Target, a STAS/SEC14 domain-containing protein from Hymenobacter: MILRLHDIRAQYEPDLHLLRFQWHPTQPGLRHFRASMNQVAQLVEQGTVHSAILDLHQLPNLGLEEQFWLTTTWLPRVSVPAIQQIALVLPTSNMYNQMVVESLIRVSRHFIHYDIQFFANIESALDWSLGEARASALPQLQHVWHHAPTPPQPQPVPVSVAN

Starting binder: MPLDFLADLIEFLFDDIDVDLELDENGELEFDLTIDWDEPDEDEEYGYFFNKVKNNPEYREMYRKQLEGQVRLMAERFLKWLKEEEQ

A model of the two together, with the target as the first chain:
Amino acid sequence: MILRLHDIRAQYEPDLHLLRFQWHPTQPGLRHFRASMNQVAQLVEQGTVHSAILDLHQLPNLGLEEQFWLTTTWLPRVSVPAIQQIALVLPTSNMYNQMVVESLIRVSRHFIHYDIQFFANIESALDWSLGEARASALPQLQHVWHHAPTPPQPQPVPVSVAN
Amino acid sequence: MPLDFLADLIEFLFDDIDVDLELDENGELEFDLTIDWDEPDEDEEYGYFFNKVKNNPEYREMYRKQLEGQVRLMAERFLKWLKEEEQ
């Protein structure tokens, strides 16, 4: 299903244990960055996400305060046992945010238990996150992402029953 | 020495830098940060990124400014915490 988490557009598929999200603001800048990322954390904390895909396209340059908050607050919060894989889709032209993300991973590598991979495009990230067992889900996931409207705000984080 | 502990922690987190933290006469933070551009990195993915940065003067300056900003922020918050604990 397609969610709006403040300034984030997310595809949440709990039956596939998959979360894909991308920055999708209604206004320029990082006005709701922490609120948006906290809603992502609320989903991840339910234990239904094993593979997450962070698409970094459209993300404005992260300032020092956002970097510090991510390292000290958000990353520990989302590093729940259920997470196994993180795919990062990097825009080829944004060296600044690439440096930020690489630094965050480097500092956190002693604390995190999951695999992280970088991808040039969303298709490669989806292939990796789904694996062979769930590869048949790829066409429908992309169809939903491209054709479903983004819900208007505000939207509560859905509550799932863990299996 | 509290600043020496913080410098050691920063160097542990960012293993390609050396940092020296001091307070000046006015109690203002001063620091000197040195990046080891010649150290080989055995992490294949980070090594590729690091080589891209070190071979471009504009990217080297961006990286230095980012590290200096993070070090300053960490040190200023640490000093604030110490001042509160001494009261």

Every structure and outcome here is predicted, and none comes from measurement.

## Mutant 1: F14Y

Would the F14Y mutant be preferred over the starting binder for engaging the target?

Result: Yes, it is predicted to bind better, and the edit is carried forward. Either ring at this binder loop position rests against target Val107. The gain may be indirect, since the backbones of binder Phe12 and Leu13 now form hydrogen bonds with target Arg109.

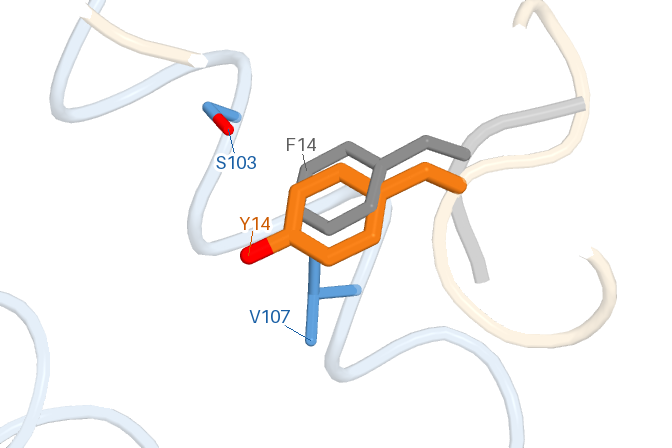
F14Y, with the old side chain in gray, the new one in orange, and target Ser103 and Val107 in blue. Dashes in these pictures mark polar contacts in a single prediction; only those that persist from model to model count as bonds in the text.

## Mutant 2: Q70V

Does Q70V help, hurt or make no difference?

Result: It hurts predicted binding. Gln70, in the binder's third helix, lies against target Leu64 and hydrogen-bonds to that residue's backbone and to target Gln67. Valine is shorter, has no polar group and only grazes both residues, which may explain the loss in this design.

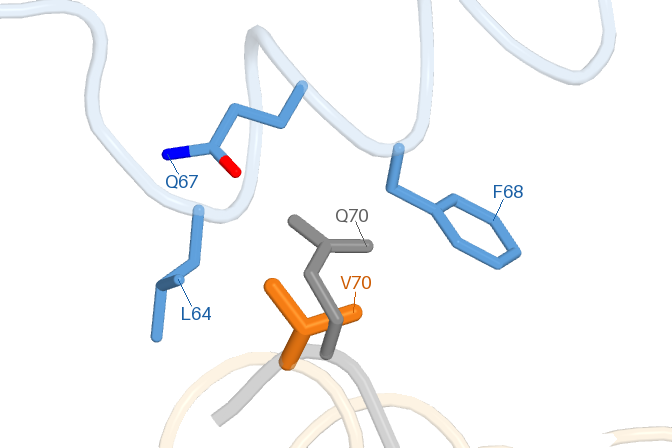
Q70V beside target Leu64, Gln67 and Phe68.

## Mutant 3: F12T/Q66W

If the F12T/Q66W mutant were built, would it beat the best design so far at binding the target?

Result: Probably not; it is predicted to fall far short. Binder Phe12, in the first helix, had contacted target Arg109 and His110, while binder Gln66, in the third, had leaned on target Met99 and Val100. The mutant cannot be placed reliably on the target. Losing one ring, adding a bulkier one elsewhere, or both could be responsible.

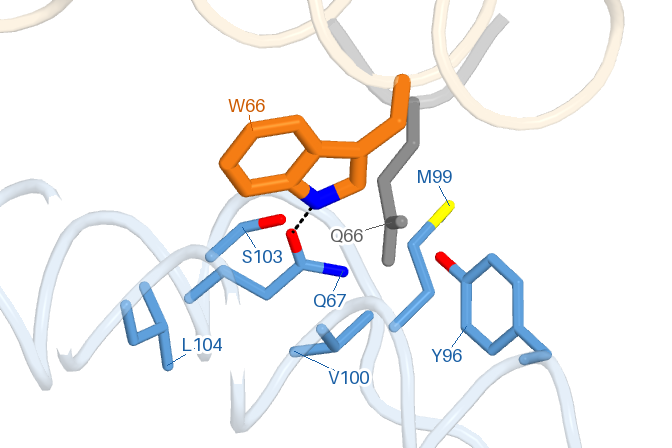
Q66W among target Gln67, Tyr96, Met99, Val100 and Ser103.

## Mutant 4: Q70Y

Would Q70Y be favored over the best design so far?

Result: No, its predicted binding is far weaker. The edit removes the binder amide that bonds to target Leu64 and Gln67, and no dependable model of the complex emerges. A large, rigid ring may fit poorly where the slender glutamine sat.

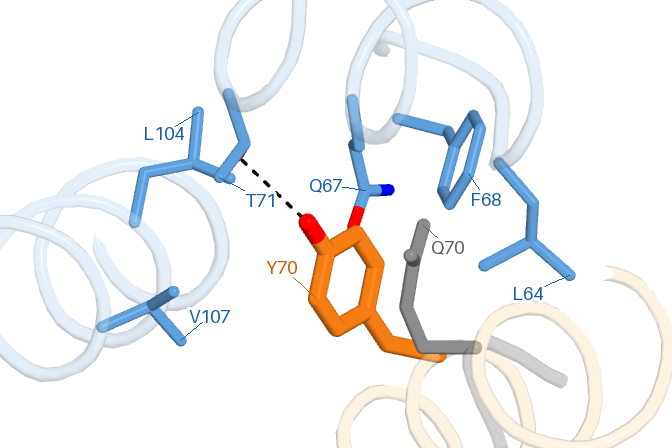
Q70Y with target Leu64, Gln67, Phe68 and Thr71.

## Mutant 5: E76K/R77Y

How does E76K/R77Y rate: helpful, harmful or neutral?

Result: Helpful to predicted binding, and both edits are kept. In the binder's third helix, Glu76 had no lasting target contact, whereas Lys76 forms a salt bridge with target Glu65. Binder Tyr77 trades arginine's salt bridge to that glutamate for a hydrogen bond and close packing, while still touching target Phe68. The pair seems to suit an acid lying beside an aromatic ring, though neither edit can be credited alone.

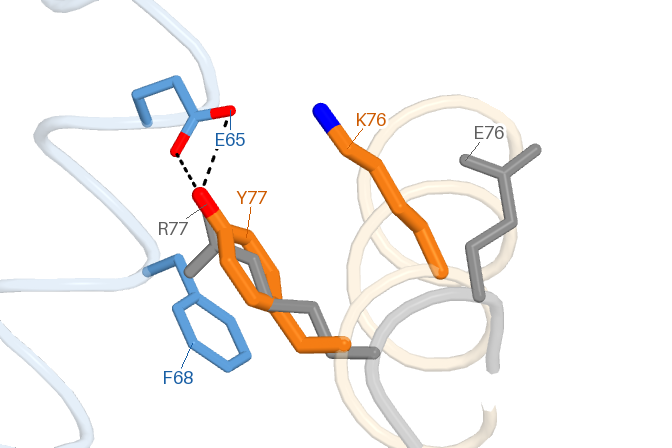
E76K/R77Y facing target Glu65 and Phe68.

## Mutant 6: L13F/Q66F

Assuming L13F/Q66F were made, would it outdo the best design so far?

Result: Probably not; it is expected to bind far more weakly. Binder residue 13 still touches target Val107 but loses its backbone bond to target Arg109. Binder Phe66 reaches target Tyr96 and Ser103 as well as Met99 and Val100. However, binder Asp15 loses its salt bridges to target Arg106 and Arg109, and new links from binder Asp16 and Tyr63 to target Arg106 apparently do not compensate. Either edit could be at fault.

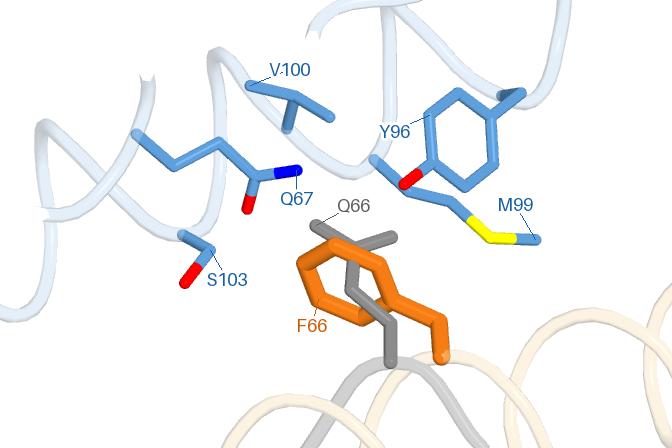
Q66F near target Tyr96, Met99, Val100 and Ser103.

## Mutant 7: L73R

Would the L73R mutant engage the target better than the best design so far?

Result: No, it is predicted to do far worse. Leu73, in the binder's third helix, nestles against target Leu64, Glu65 and Phe68. The mutant's placement is uncertain, so its contacts are unknown. A long, charged side chain probably suits this largely hydrophobic patch poorly, despite the glutamate.

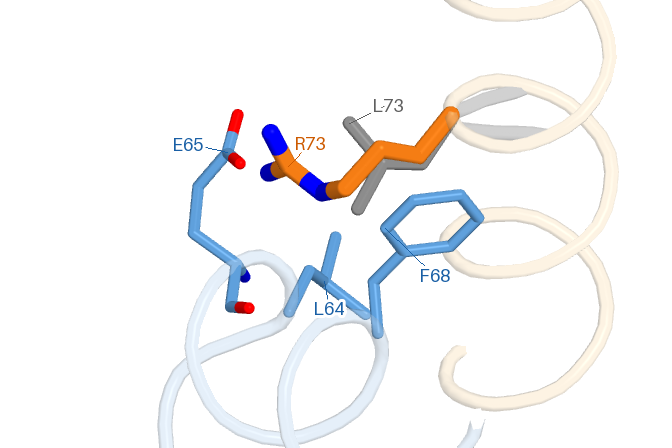
L73R overlaid on the earlier design's pose, with target Leu64, Glu65 and Phe68.

## Mutant 8: E45L/Y63E

Is E45L/Y63E a help, a hindrance or neither?

Result: A large hindrance to predicted binding. Binder loop residue Glu45 had touched target Phe118, close to the like charge of target Glu102, and Tyr63 in the binder's third helix had rested on target Met99. No trustworthy arrangement is found for the mutant. Putting a charge beside methionine may outweigh any relief of repulsion, but the two edits are not tested separately.

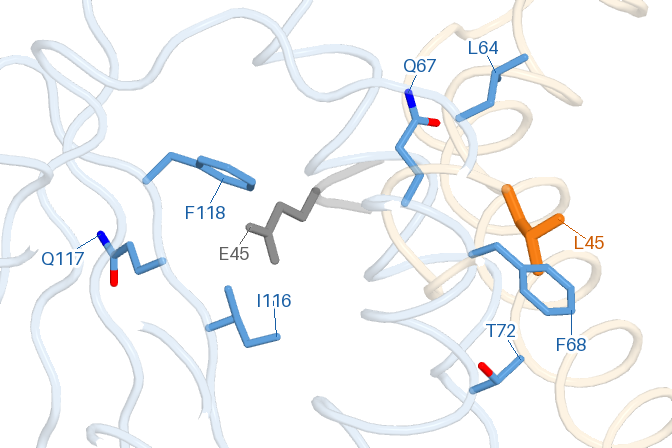
E45L overlaid on the earlier design's pose, with target residues including Phe68, Ile116 and Phe118.

## Mutant 9: E45I/Y77K

If built, would E45I/Y77K bind more tightly than the best design so far?

Result: Probably not; it is predicted to fall short. Binder Ile45 makes no stable target contact, and binder Lys77 pairs with target Glu65 but gives up tyrosine's contact with target Phe68. The binder shifts, bringing its Leu9 and Ile10 onto target Phe68 and Leu64 and taking its Phe12 off target Arg109 and His110. The loss cannot be assigned to one edit.

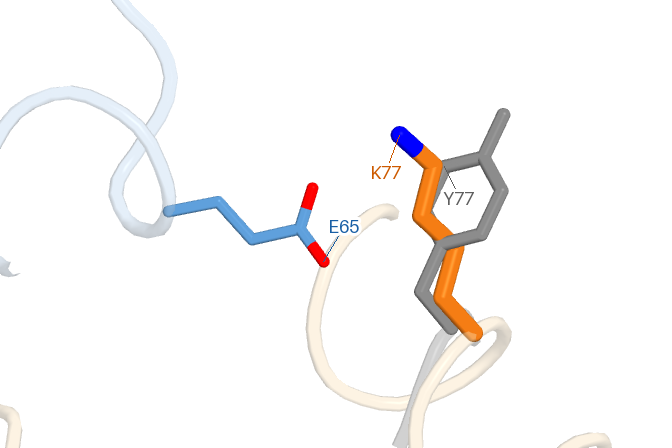
Y77K and target Glu65, with the old binder overlaid on the new pose.

## Mutant 10: F49L

Would F49L be preferred over the best design so far?

Result: No, its modelled binding is weaker. Phe49, in the binder's second helix, spans target Gln98, Met99 and Glu102, while leucine reaches only the last. Hydrophobic character alone seems insufficient here without the breadth of the ring.

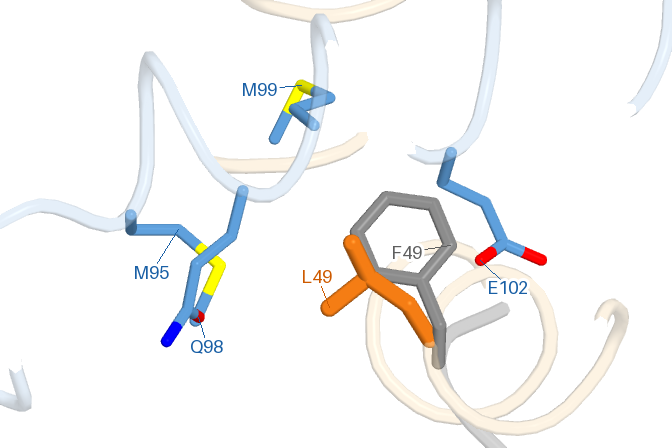
F49L beside target Met95, Gln98, Met99 and Glu102.

## Mutant 11: K52Q

Does K52Q help, hurt or make no difference?

Result: It helps predicted binding and joins F14Y/E76K/R77Y in the best design so far. Lys52, in the binder's second helix, had touched target Met95, whereas glutamine makes no lasting target contact. Binder Tyr48 now settles against that methionine, and binder Asp16 gains a salt bridge to target Arg106, although binder Glu45, Tyr46 and Phe49 each give up a contact. Removing the lysine may let a better-suited aromatic partner cover the methionine.

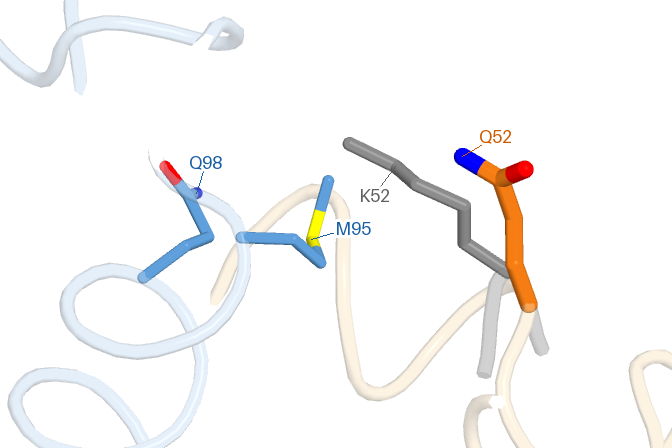
K52Q near target Met95 and Gln98.

## Mutant 12: Y46N

Assuming the Y46N mutant were built, would it beat the best design so far?

Result: Probably not; its computed binding is far poorer. Binder loop residue Tyr46 lies against target Ile105, while the smaller, polar asparagine only brushes target Glu102 and Arg106. Binder Tyr48 also loses its hold on target Met95 and Glu102, suggesting that the loop's ring helps position the second helix.

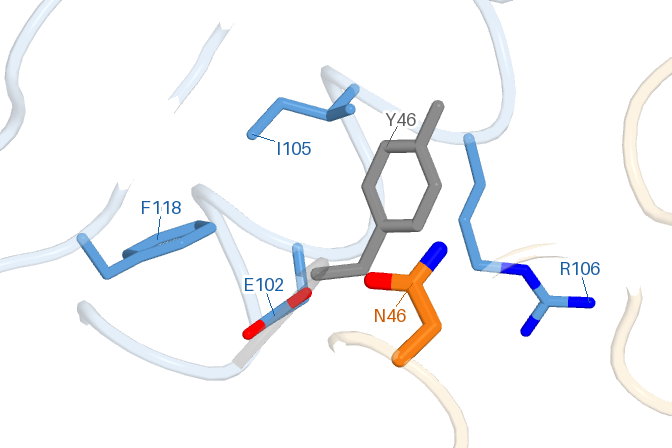
Y46N with target Glu102, Ile105, Arg106 and Phe118.

## Mutant 13: M62V

Would M62V be favored over the best design so far for engaging the target?

Result: No, it is predicted to bind far less well. Both side chains, in the binder's third helix, touch target Tyr96 and Met99, so the direct contacts do not explain the drop. The short, branched valine may alter how the binder sits: its Tyr48 leaves target Met95, and the backbones of its Tyr48 and Phe49 lose their bonds to target Glu102.

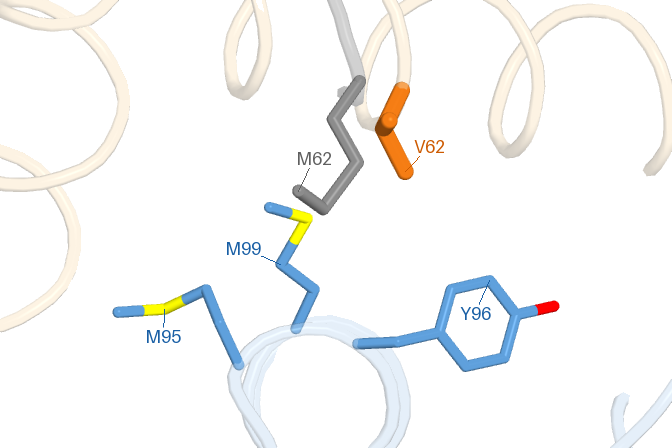
M62V beside target Met95, Tyr96 and Met99.

## Mutant 14: Q70V

How does Q70V rate in the best design so far, which now includes E76K/R77Y and K52Q: helpful, harmful or neutral?

Result: About neutral for predicted binding, so binder Gln70 stays. Valine again loses the bond to target Gln67 and scarcely reaches target Leu64. This time binder Tyr48 adds contacts with target Thr92 and Gln98, which may compensate. The cost of an edit can depend on the surrounding sequence.

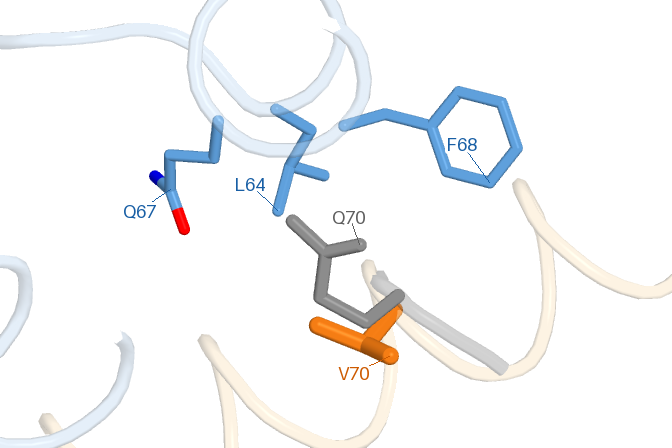
Q70V with target Leu64, Gln67 and Phe68.

## Mutant 15: F50W

If F50W were made, would it outdo the best design so far?

Result: Probably not; weaker binding is expected. Phe50, in the binder's second helix, fits against target Glu102, Ser103 and Arg106. Tryptophan loses the serine contact, and the backbone hydrogen bonds from binder residues 48 to 50 to target Glu102 disappear. The larger ring may push this end of the helix out of position.

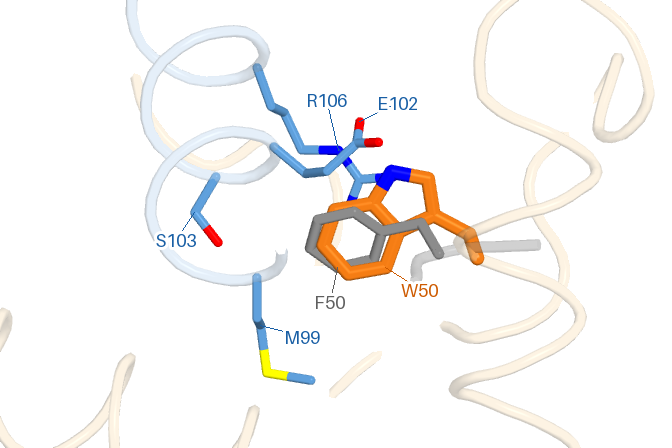
F50W among target Met99, Glu102, Ser103 and Arg106.

## Mutant 16: Y59M

Would the Y59M mutant engage the target better than the best design so far?

Result: No, its predicted binding is far weaker. Methionine at this position in the binder's third helix touches target Met95, as tyrosine did. Elsewhere, binder Tyr48 loses target Met95 and binder Phe50 loses target Ser103. The ring may support the second helix, though these changes hardly account for so large a drop.

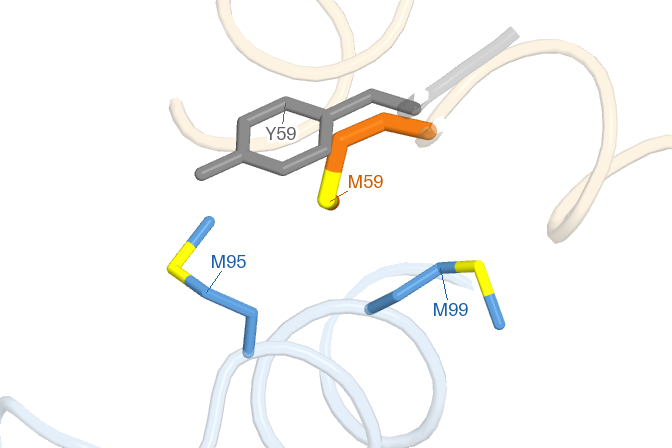
Y59M near target Met95 and Met99.

## Mutant 17: Y77V

Is Y77V a help, a hindrance or neither?

Result: A large hindrance to predicted binding. Binder Val77 still touches target Phe68 but loses both the hydrogen bond and the packing with target Glu65. Tyrosine probably suits this site because it has the reach and polarity to engage both residues.

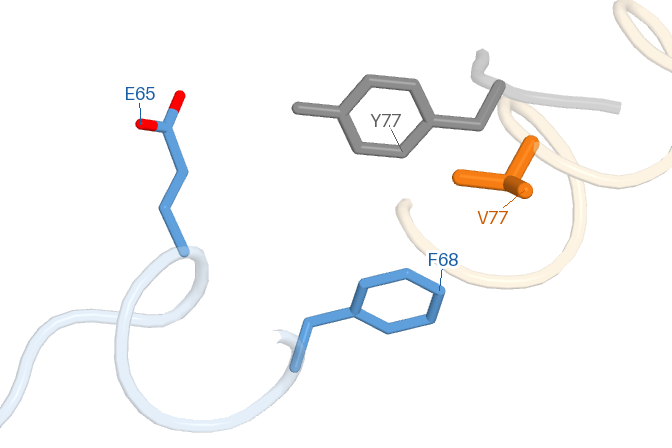
Y77V facing target Glu65 and Phe68.

## What the predictions favor

The best design overall carries F14Y/K52Q/E76K/R77Y and is predicted to bind far better than the starting binder, with a confidently modelled interface.

Final binder: MPLDFLADLIEFLYDDIDVDLELDENGELEFDLTIDWDEPDEDEEYGYFFNQVKNNPEYREMYRKQLEGQVRLMAKYFLKWLKEEEQ

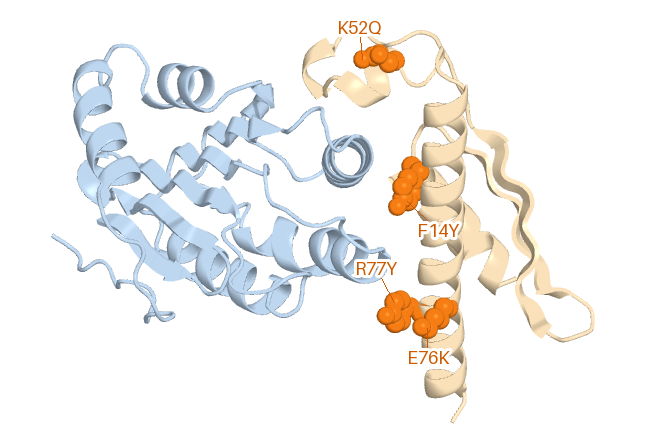
The whole final complex, with the target in pale blue, the binder in pale orange and the side chains changed by F14Y/K52Q/E76K/R77Y as orange spheres.

Around target Leu64, Glu65, Gln67 and Phe68, the predictions favor a hydrophobic leucine at binder position 73 and a tyrosine at 77 that both packs and hydrogen-bonds. Binder Lys76 accompanies that tyrosine, but its salt bridge is absent from the final interface. Glutamine suits binder position 70, where valine is tolerated in only one of two backgrounds.

Along the target helix from Met95 to Arg106, they favor binder rings at Tyr46, Phe49, Phe50 and Tyr59, a flexible Met62 and an uncharged Gln52. Several weaker mutants lose the contact between binder Tyr48 and target Met95, or the binder's backbone bonds to target Glu102, so these appear worth preserving. Farther along, binder Tyr14 is favored against target Val107, while binder Asp15 and Asp16 complement the positive patch of target Arg106 and Arg109.

The predictions argue against shrinking binder residues 46, 49, 59, 62 or 77, enlarging 50 or 70, or placing arginine at 73. Aromatic residues at binder position 66 and glutamate at 63 also look risky, though each appears only alongside another edit.